The binder covers a mixed surface on a bacterial protein containing a limonene-1,2-epoxide hydrolase domain: short stretches of helix, exposed strands and several loops, including a proline-rich tail. Every structure and outcome here is computed, so a verdict expresses how good the interface looks in prediction, with no experiment behind it.

Target sequence: MKNEMSPDQVVTTFIDYINQMDLEQAVSLLSENCEYDNVPMGKVFGRDAIFQQLKPMMDRCDQIDWITMKQTSTGSIVMNERLDKFLWPHGWVEMPCAGIFEIQHGEITLWRDYFDLPTYLNQLPTPSD

The starting design is a minibinder of 63 residues that meets this surface with two helices: DDDDDDDFLDIFEFLLDQLKQQKKQMIKRGADPEEREKLKQVARMVFERYGENEEELEEMLNF

The two are predicted to dock like this:
């Protein structure tokens, strides 16, 4: 019996792999043509492109702790509220976000995150700091 | 004090590389103008905080 994970469990496992900084295992849960939509910034399509988008950030952080505050699922759709924490060399950055995921055949086909981009950018060092 | 100057330069380089990578992907898949405008707005925010070179920003916005 393969692919026994519910849509809810797929998303939880995906985030667990991200928090372990195991990007290879995390992207293995994405479909080949998965849509990754960072709503303020635009879309990235495909397992490889999503890996290339996430890897540089992950390499620069000492720790990633994406905390699920609430999660619910109905059919193939999962939604969660998270506080995504990133430990950069200068300190922790925290980004509240809400995610919508679509799961088909045990794989994430849509990963859409809503967040406030200035909230993230304002926590990063600037020359005037 | 000065020991942390590399941190903000690393952040700008990171953000700029991320912008360049996403721009490349949008061009390759033929993203529509509305989606390209989202990335252009992000580029303007990043250069407002970090950028010194107006020509570099103009290049980022040209797509």
């Amino acid at each position: 019996m393969k692919n026994e994970m519910s849509p809810d469990q797929v998303v939880t496992t995906f985030i667990d792999y991200i928090n372990q900084m195991d990007l290879e295992q995390a992207v293995s849960l994405l479909s080949e043509n998965c849509e990754y939509d960072n709503v303020p910034m635009g879309k990235v399509f495909g397992r490889d492109a999503i890996f290339q988008q996430l890897k540089p950030m992950m390499d620069r952080c000492d720790q990633i702790d994406w905390i699920t505050m609430k999660q619910t699922s109905t059919g193939s759709i999962v939604m969660n509220e998270r506080l995504d924490k990133f430990l950069w060399p200068h300190g922790w950055v925290e980004m509240p976000c809400a995610g919508i995921f679509e799961i088909q055949h045990g794989e994430i086909t849509l990963w859409r995150d809503y967040f406030d981009l200035p909230t993230y950018l304002n926590q990063l060092p600037t020359p005037s700091d | 004090d000065d020991d942390d100057d590399d941190d903000f330069l690393d952040i700008f380089e990171f953000l700029l590389d991320q912008l360049k990578q996403q721009k490349k992907q949008m061009i390759k898949r033929g993203a529509d103008p509305e989606e390209r405008e989202k990335l252009k707005q992000v580029a303007r925010m990043v250069f407002e905080r970090y950028g010194e070179n107006e020509e570099e920003l103009e290049e980022m916005l040209n797509f």

Each step alters the parent sequence, meaning the best design so far, and is judged against it. Replaced residues always belong to the binder, and the residues they touch belong to the target.

Step 1. Phe8, in the first helix, lies against the target's tail at Pro125, Thr126 and Pro127. Met45, in the second, rests on Leu117 and Leu121. What happens with Phe8 to Leu and Met45 to Leu?

Result: The pair is predicted to be harmless, and the parent sequence stays. Leu8 keeps the tail contacts, while Leu45 retains only Leu121. Both sites remain hydrophobic, which may explain the tolerance.

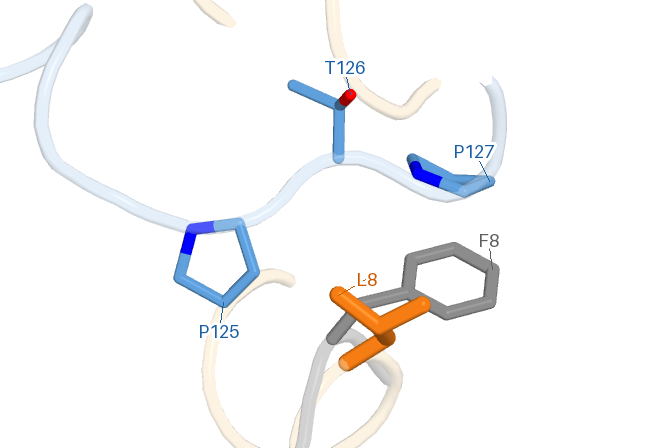
Phe8 to Leu beside Pro125, Thr126 and Pro127, with the old side chain gray, the new one orange and target residues blue. In every panel, a dashed line is a polar contact in that particular model; the description keeps to bonds found in a majority of the models.

Step 2. In the first helix, Phe14 sits against Pro56, Met57, Arg60 and Trp88, while Gln25 grazes Ala49. How do Phe14 to Glu and Gln25 to Tyr fare?

Result: The design is predicted to bind worse. Tyr25 settles on Val44 and Ala49, but Glu14 gives up Met57 and Trp88, and binder Leu15, Gln18 and Gln21 also lose contacts. A carboxylate probably suits this largely nonpolar patch poorly, even with an arginine nearby.

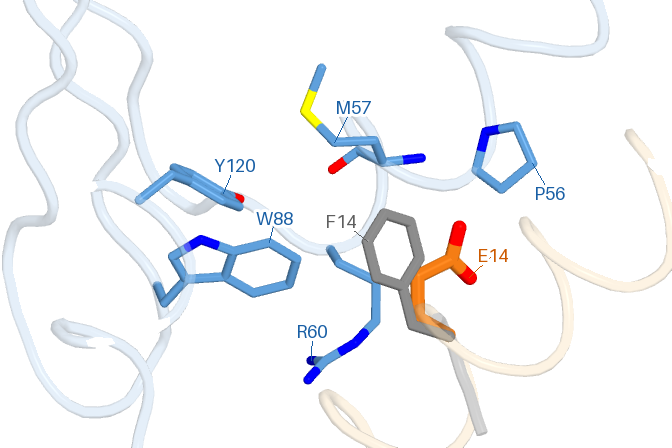
Phe14 to Glu with target Pro56, Met57, Arg60 and Trp88.

Step 3. Leu15, in the first helix, touches Leu121 on a target helix. What does Leu15 to Phe do?

Result: This replacement is predicted to be helpful and enters the parent sequence. Phe15 reaches Tyr120 and Leu124 as well as Leu121. The broader ring seems to cover these hydrophobic side chains more fully, outweighing binder Arg49's lost backbone hydrogen bonds to Leu121 and Leu124.

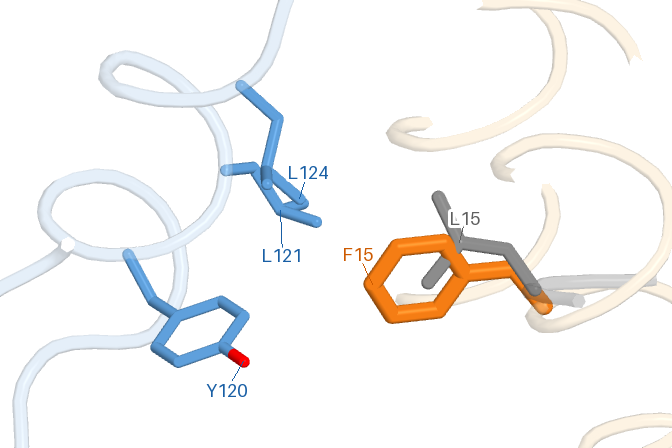
Leu15 to Phe with target Tyr120, Leu121 and Leu124.

Step 4. In the second helix, Val42 contacts Met41 and Leu117, while Arg49 leans on Leu121 and hydrogen-bonds to Asn122. What follows from Val42 to Trp and Arg49 to Val?

Result: A predicted loss. Trp42 finds no new partners for its bulk, and Val49 touches only Thr126. Valine lacks arginine's reach and cannot donate a side-chain hydrogen bond, though either replacement could be responsible.

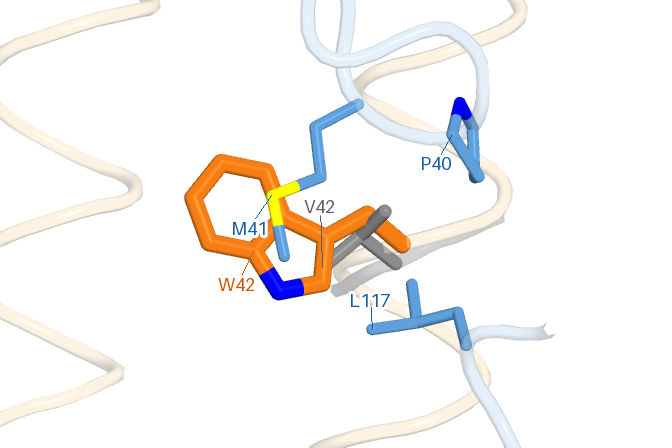
Val42 to Trp with target Pro40, Met41 and Leu117.

Step 5. Ile11, in the first helix, nestles against Trp88, Leu124 and Pro125, and Val42 spans Met41 and Leu117. How does the design respond to Ile11 to Met and Val42 to Ala?

Result: It is expected to be a weaker binder. Met11 loses Pro125, Ala42 loses Leu117, and binder Arg49 lets go of Asn122. Alanine may be too short to fill the space that valine occupies.

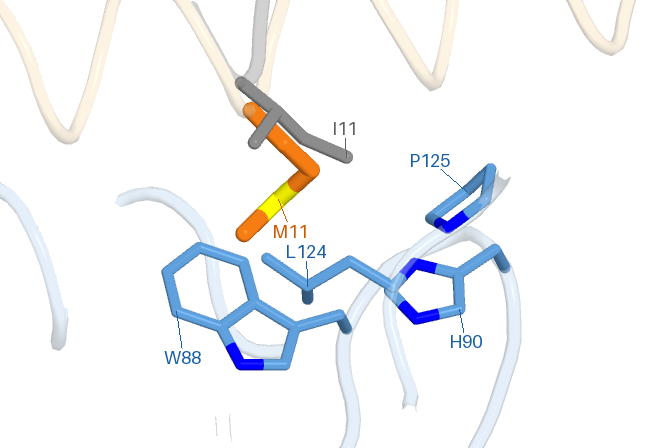
Ile11 to Met with target Trp88, His90, Leu124 and Pro125.

Step 6. Phe8 now touches Thr126 and Pro127, and Ile11 still meets Trp88, Leu124 and Pro125. What if Phe8 to Ala accompanies Ile11 to Met?

Result: Predicted binding is essentially unchanged, and neither replacement is kept. Ala8 holds both tail contacts, so the ring appears dispensable. Met11 keeps isoleucine's partners and adds His90, while binder Asp5 hydrogen-bonds to Ser128. Methionine's acceptability here points toward Ala42 as the trouble in step 5, without proving it.

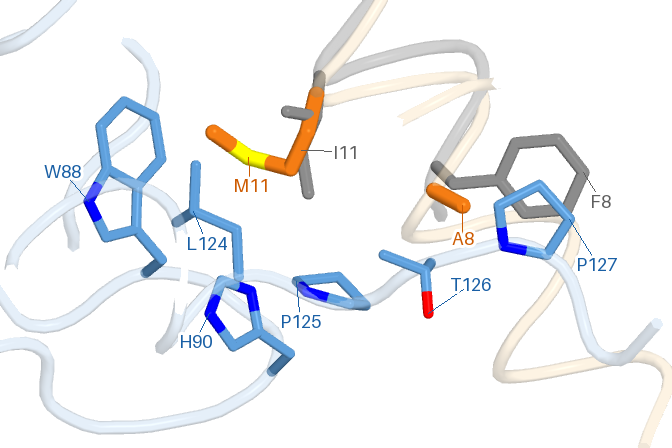
Ile11 to Met and Phe8 to Ala with target Trp88, His90 and Leu124 through Pro127.

Step 7. In the second helix, Lys38 hydrogen-bonds to the backbone of Val39 and lies on Pro40, while Arg49 engages Leu121 and Asn122. What comes of Lys38 to Asp and Arg49 to Pro?

Result: The predicted loss is large. The binder can no longer be placed reliably, so there are no new contacts to interpret. Proline tends to disrupt helices, and aspartate reverses lysine's charge while shortening its reach; either could contribute.

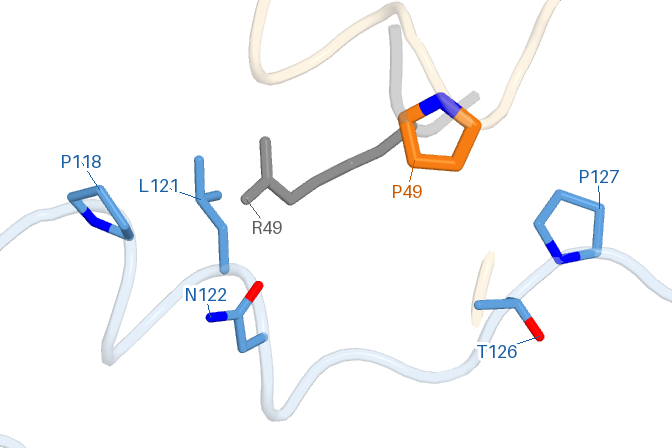
Arg49 to Pro with target Leu121, Asn122 and Thr126.

Step 8. Phe8 rests on Thr126 and Pro127, and Gln18, farther along the first helix, hydrogen-bonds to the backbone of Gln53. What is the effect of Phe8 to Ala with Gln18 to Met?

Result: The design is predicted to bind better, and both replacements carry forward. Ala8 preserves the tail contacts. Met18 trades the hydrogen bond for packing against Met41, which binder Lys38 now touches too. Since Ala8 belonged to a neutral pair earlier, this hydrophobic contact is the likelier source of the gain.

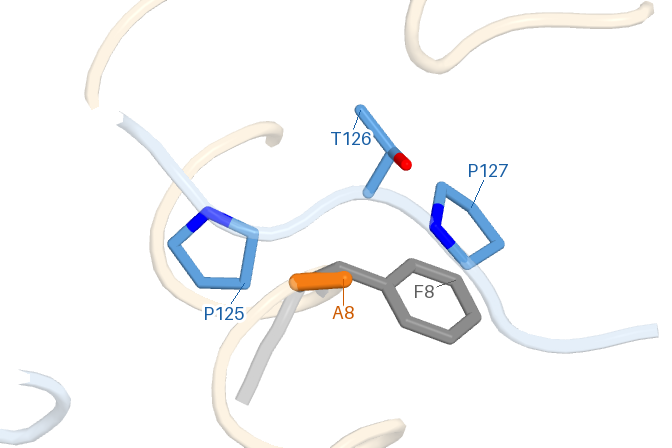
Phe8 to Ala with target Pro125, Thr126 and Pro127.

Step 9. Near the start of the first helix, Asp4 has no lasting target contact, and Asp7 only brushes Pro89, His90 and Pro125. How do Asp4 to Gln and Asp7 to Leu compare?

Result: A predicted gain, and both join the parent sequence. Gln4 hydrogen-bonds to the backbone of Thr126, Leu7 fits against all the rings that aspartate skimmed, and the backbone of binder Asp1 bonds to Ser128. Leucine plausibly suits those ring faces better than a charge does, but the two contributions cannot be separated.

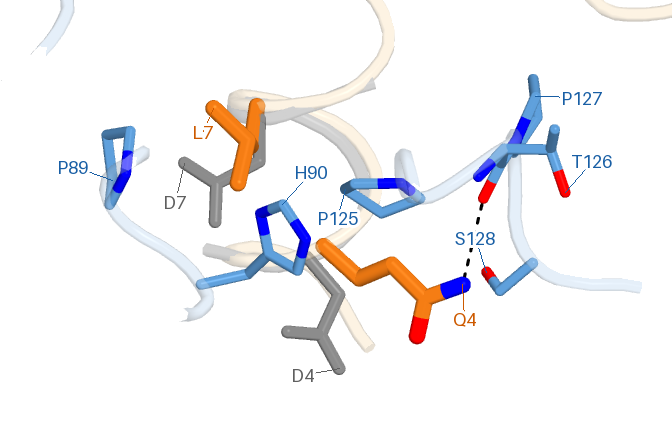
Asp7 to Leu and Asp4 to Gln with target Pro89, His90 and Pro125 through Ser128.

Step 10. Ala8 touches Thr126 and Pro127, while Met45 covers Leu117, Pro118 and Leu121. What happens with Ala8 to Asn and Met45 to Gln?

Result: The pair is predicted to be very harmful. Asn8 keeps only Pro127 and Gln45 only Leu121, and binder Asp1, Gln4 and Asp5 lose hydrogen bonds to the tail. Leucine was tolerated at both positions, suggesting that polar amides are a poor match for one or both sites.

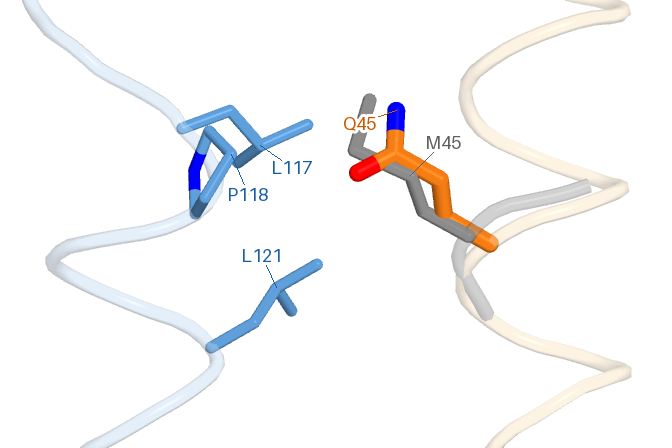
Met45 to Gln with target Leu117, Pro118 and Leu121.

Step 11. Met18 lies against Met41, whereas Glu52, in a binder loop, makes no consistent target contact. Where do Met18 to Gln and Glu52 to Gln leave the design?

Result: It is predicted to bind worse. Gln18 recovers its bond to the backbone of Gln53, but both it and binder Lys38 part from Met41. Gln52 stays clear of the target, so this supports the reading that position 18 benefits more from hydrophobic packing.

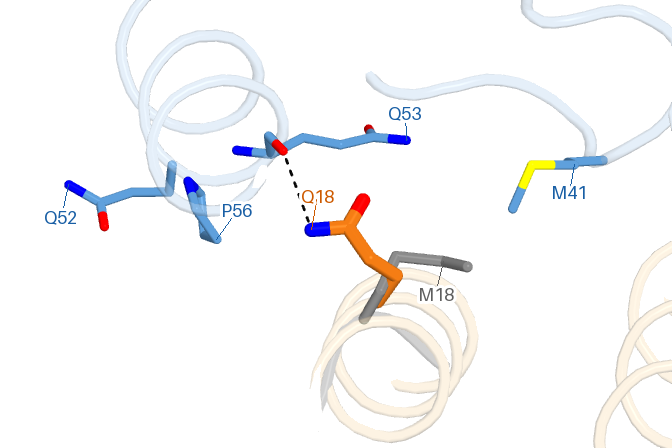
Met18 to Gln with target Met41, Gln52, Gln53 and Pro56.

Step 12. Gln21, in the first helix, makes only glancing contact with target Gln52. What does Gln21 to Arg change?

Result: The replacement is predicted to be harmless and is not adopted. Arg21 lies along Gln52 and hydrogen-bonds to its backbone, while binder Gln25 reaches Val44 and Phe45. The contacts do not explain why no gain follows.

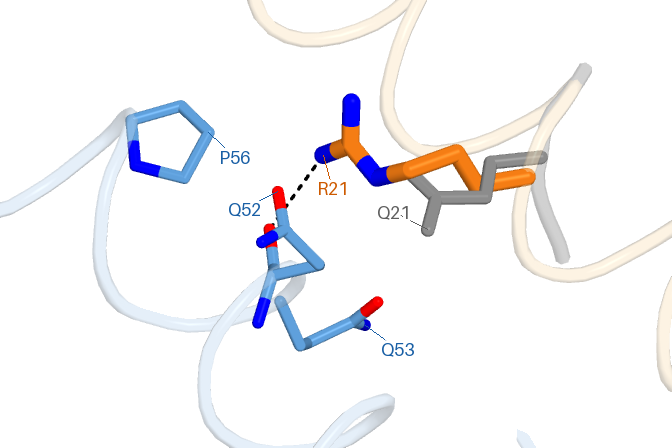
Gln21 to Arg with target Gln52, Gln53 and Pro56.

Step 13. Met26, in the first helix, skims Met41 and Gly42, and Arg49 holds Leu121 and Asn122. How do Met26 to Phe and Arg49 to Ile fare?

Result: A weaker binder is expected. Phe26 rests on Gly42, and Ile49 touches Leu121 and Thr126 but cannot bond to Asn122. Every replacement of Arg49 has accompanied a predicted loss, suggesting that its long chain and polar tip matter, although none was made alone.

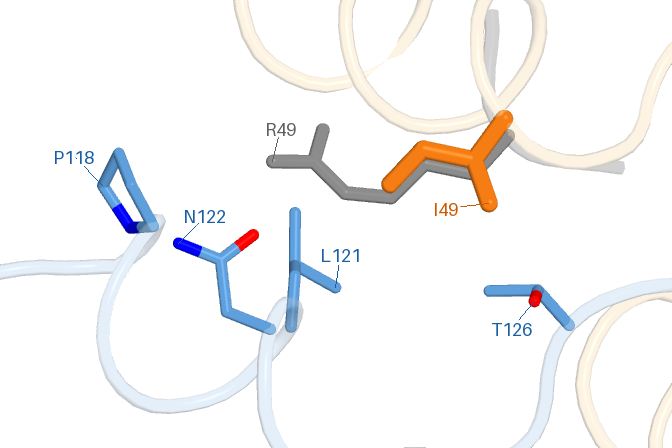
Arg49 to Ile with target Leu121, Asn122 and Thr126.

Step 14. Gln22, in the first helix, hydrogen-bonds to Gln53 and the Met41 backbone and touches Val44. Glu35, in the second, lies against Lys43 and bonds to its backbone. What follows from Gln22 to Ser and Glu35 to Tyr?

Result: The design is predicted to bind far worse. Ser22 keeps only Gln53. Tyr35 retains the Lys43 contacts and adds Gly42, but binder Arg29 loses its bond to the Lys43 backbone. Together the replacements probably unsettle the hydrogen bonding along this exposed strand.

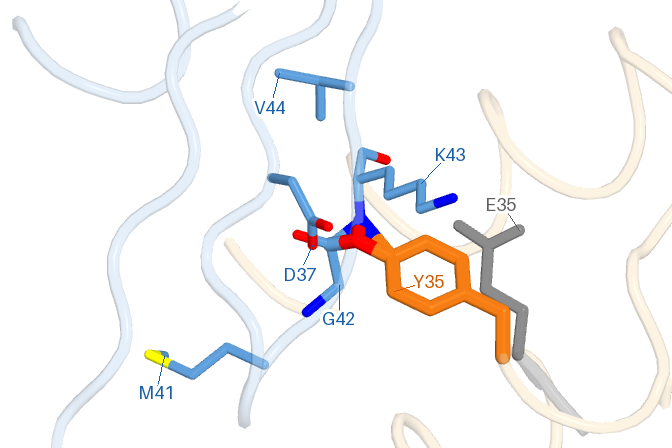
Glu35 to Tyr with target Met41, Gly42, Lys43 and Val44.

Step 15. Asp10, in the first helix, forms a salt bridge with Arg60, and Met26 lightly touches Met41 and Gly42. What is the effect of Asp10 to Trp and Met26 to Ser?

Result: These replacements are predicted to be harmful. Ser26 loses touch with the target. Trp10 lands on Pro56, Arg60 and Trp88, while binder Ile11 and Phe14 both lose Trp88. The large ring may displace its neighbours, besides sacrificing the salt bridge.

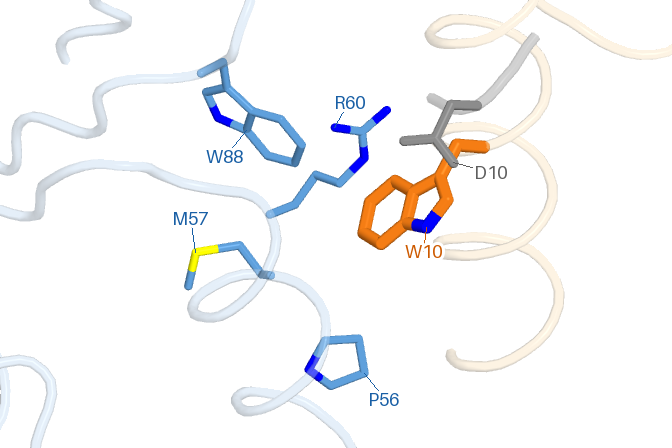
Asp10 to Trp with target Pro56, Met57, Arg60 and Trp88.

Step 16. In the second helix, Leu39 just grazes Met41, and Met45 covers Leu117, Pro118 and Leu121. What comes of Leu39 to Lys and Met45 to Phe?

Result: A large predicted loss. Phe45 keeps methionine's partners and Lys39 bonds to the Met41 backbone, but binder Gln22 and Arg29 lose their bonds to that strand's backbone. Lysine may compete with Gln22, or the rigid ring may shift the binder; the contacts cannot distinguish these.

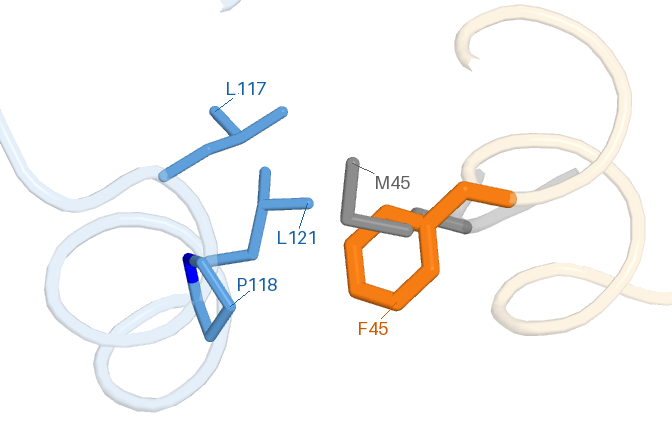
Met45 to Phe with target Leu117, Pro118 and Leu121.

The best design comes from step 9 and carries Asp4 to Gln, Asp7 to Leu, Phe8 to Ala, Leu15 to Phe and Gln18 to Met. It has a confidently modelled interface and is predicted to bind far better than the starting design.

Final sequence: DDDQDDLALDIFEFFLDMLKQQKKQMIKRGADPEEREKLKQVARMVFERYGENEEELEEMLNF

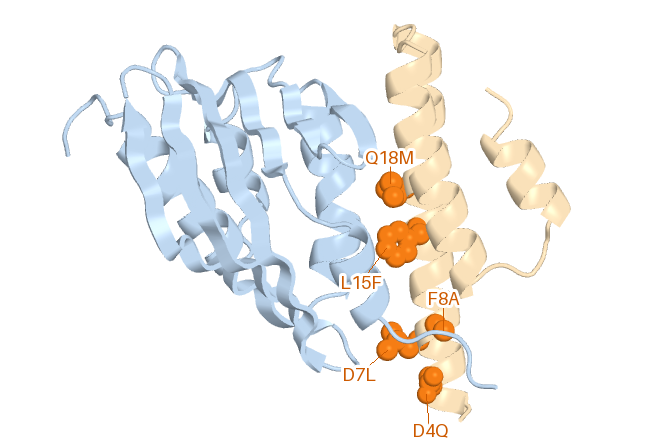
The final complex, with the target pale blue, the binder pale orange and side chains that differ from the start as orange spheres.

The predictions favor a hydrophobic face on the binder's first helix: Leu7 against target Pro89, His90 and Pro125, isoleucine or methionine at 11 against Trp88, Phe14 over Pro56 and Met57, Phe15 on Leu121 and Leu124, and Met18 on Met41. Only the gain from Phe15 is isolated. Position 8 accepts small or large nonpolar residues. On the second helix, they favor Val42 and a methionine or leucine at 45, facing the target helix that bears Leu117 and Leu121.

Around this core, they favor polar groups that reach specific target partners: Gln4 to the tail backbone, Asp10 to Arg60, Arg49 to Asn122, and Gln22, Arg29, Glu35 and Lys38 to the backbone from Val39 to Lys43. Judging from paired replacements, they disfavor polar side chains at binder positions 8, 14, 18 and 45, bulky rings at 10, 35, 42 and 45, shortening at 22, 38, 42 or 49, and proline within the second helix.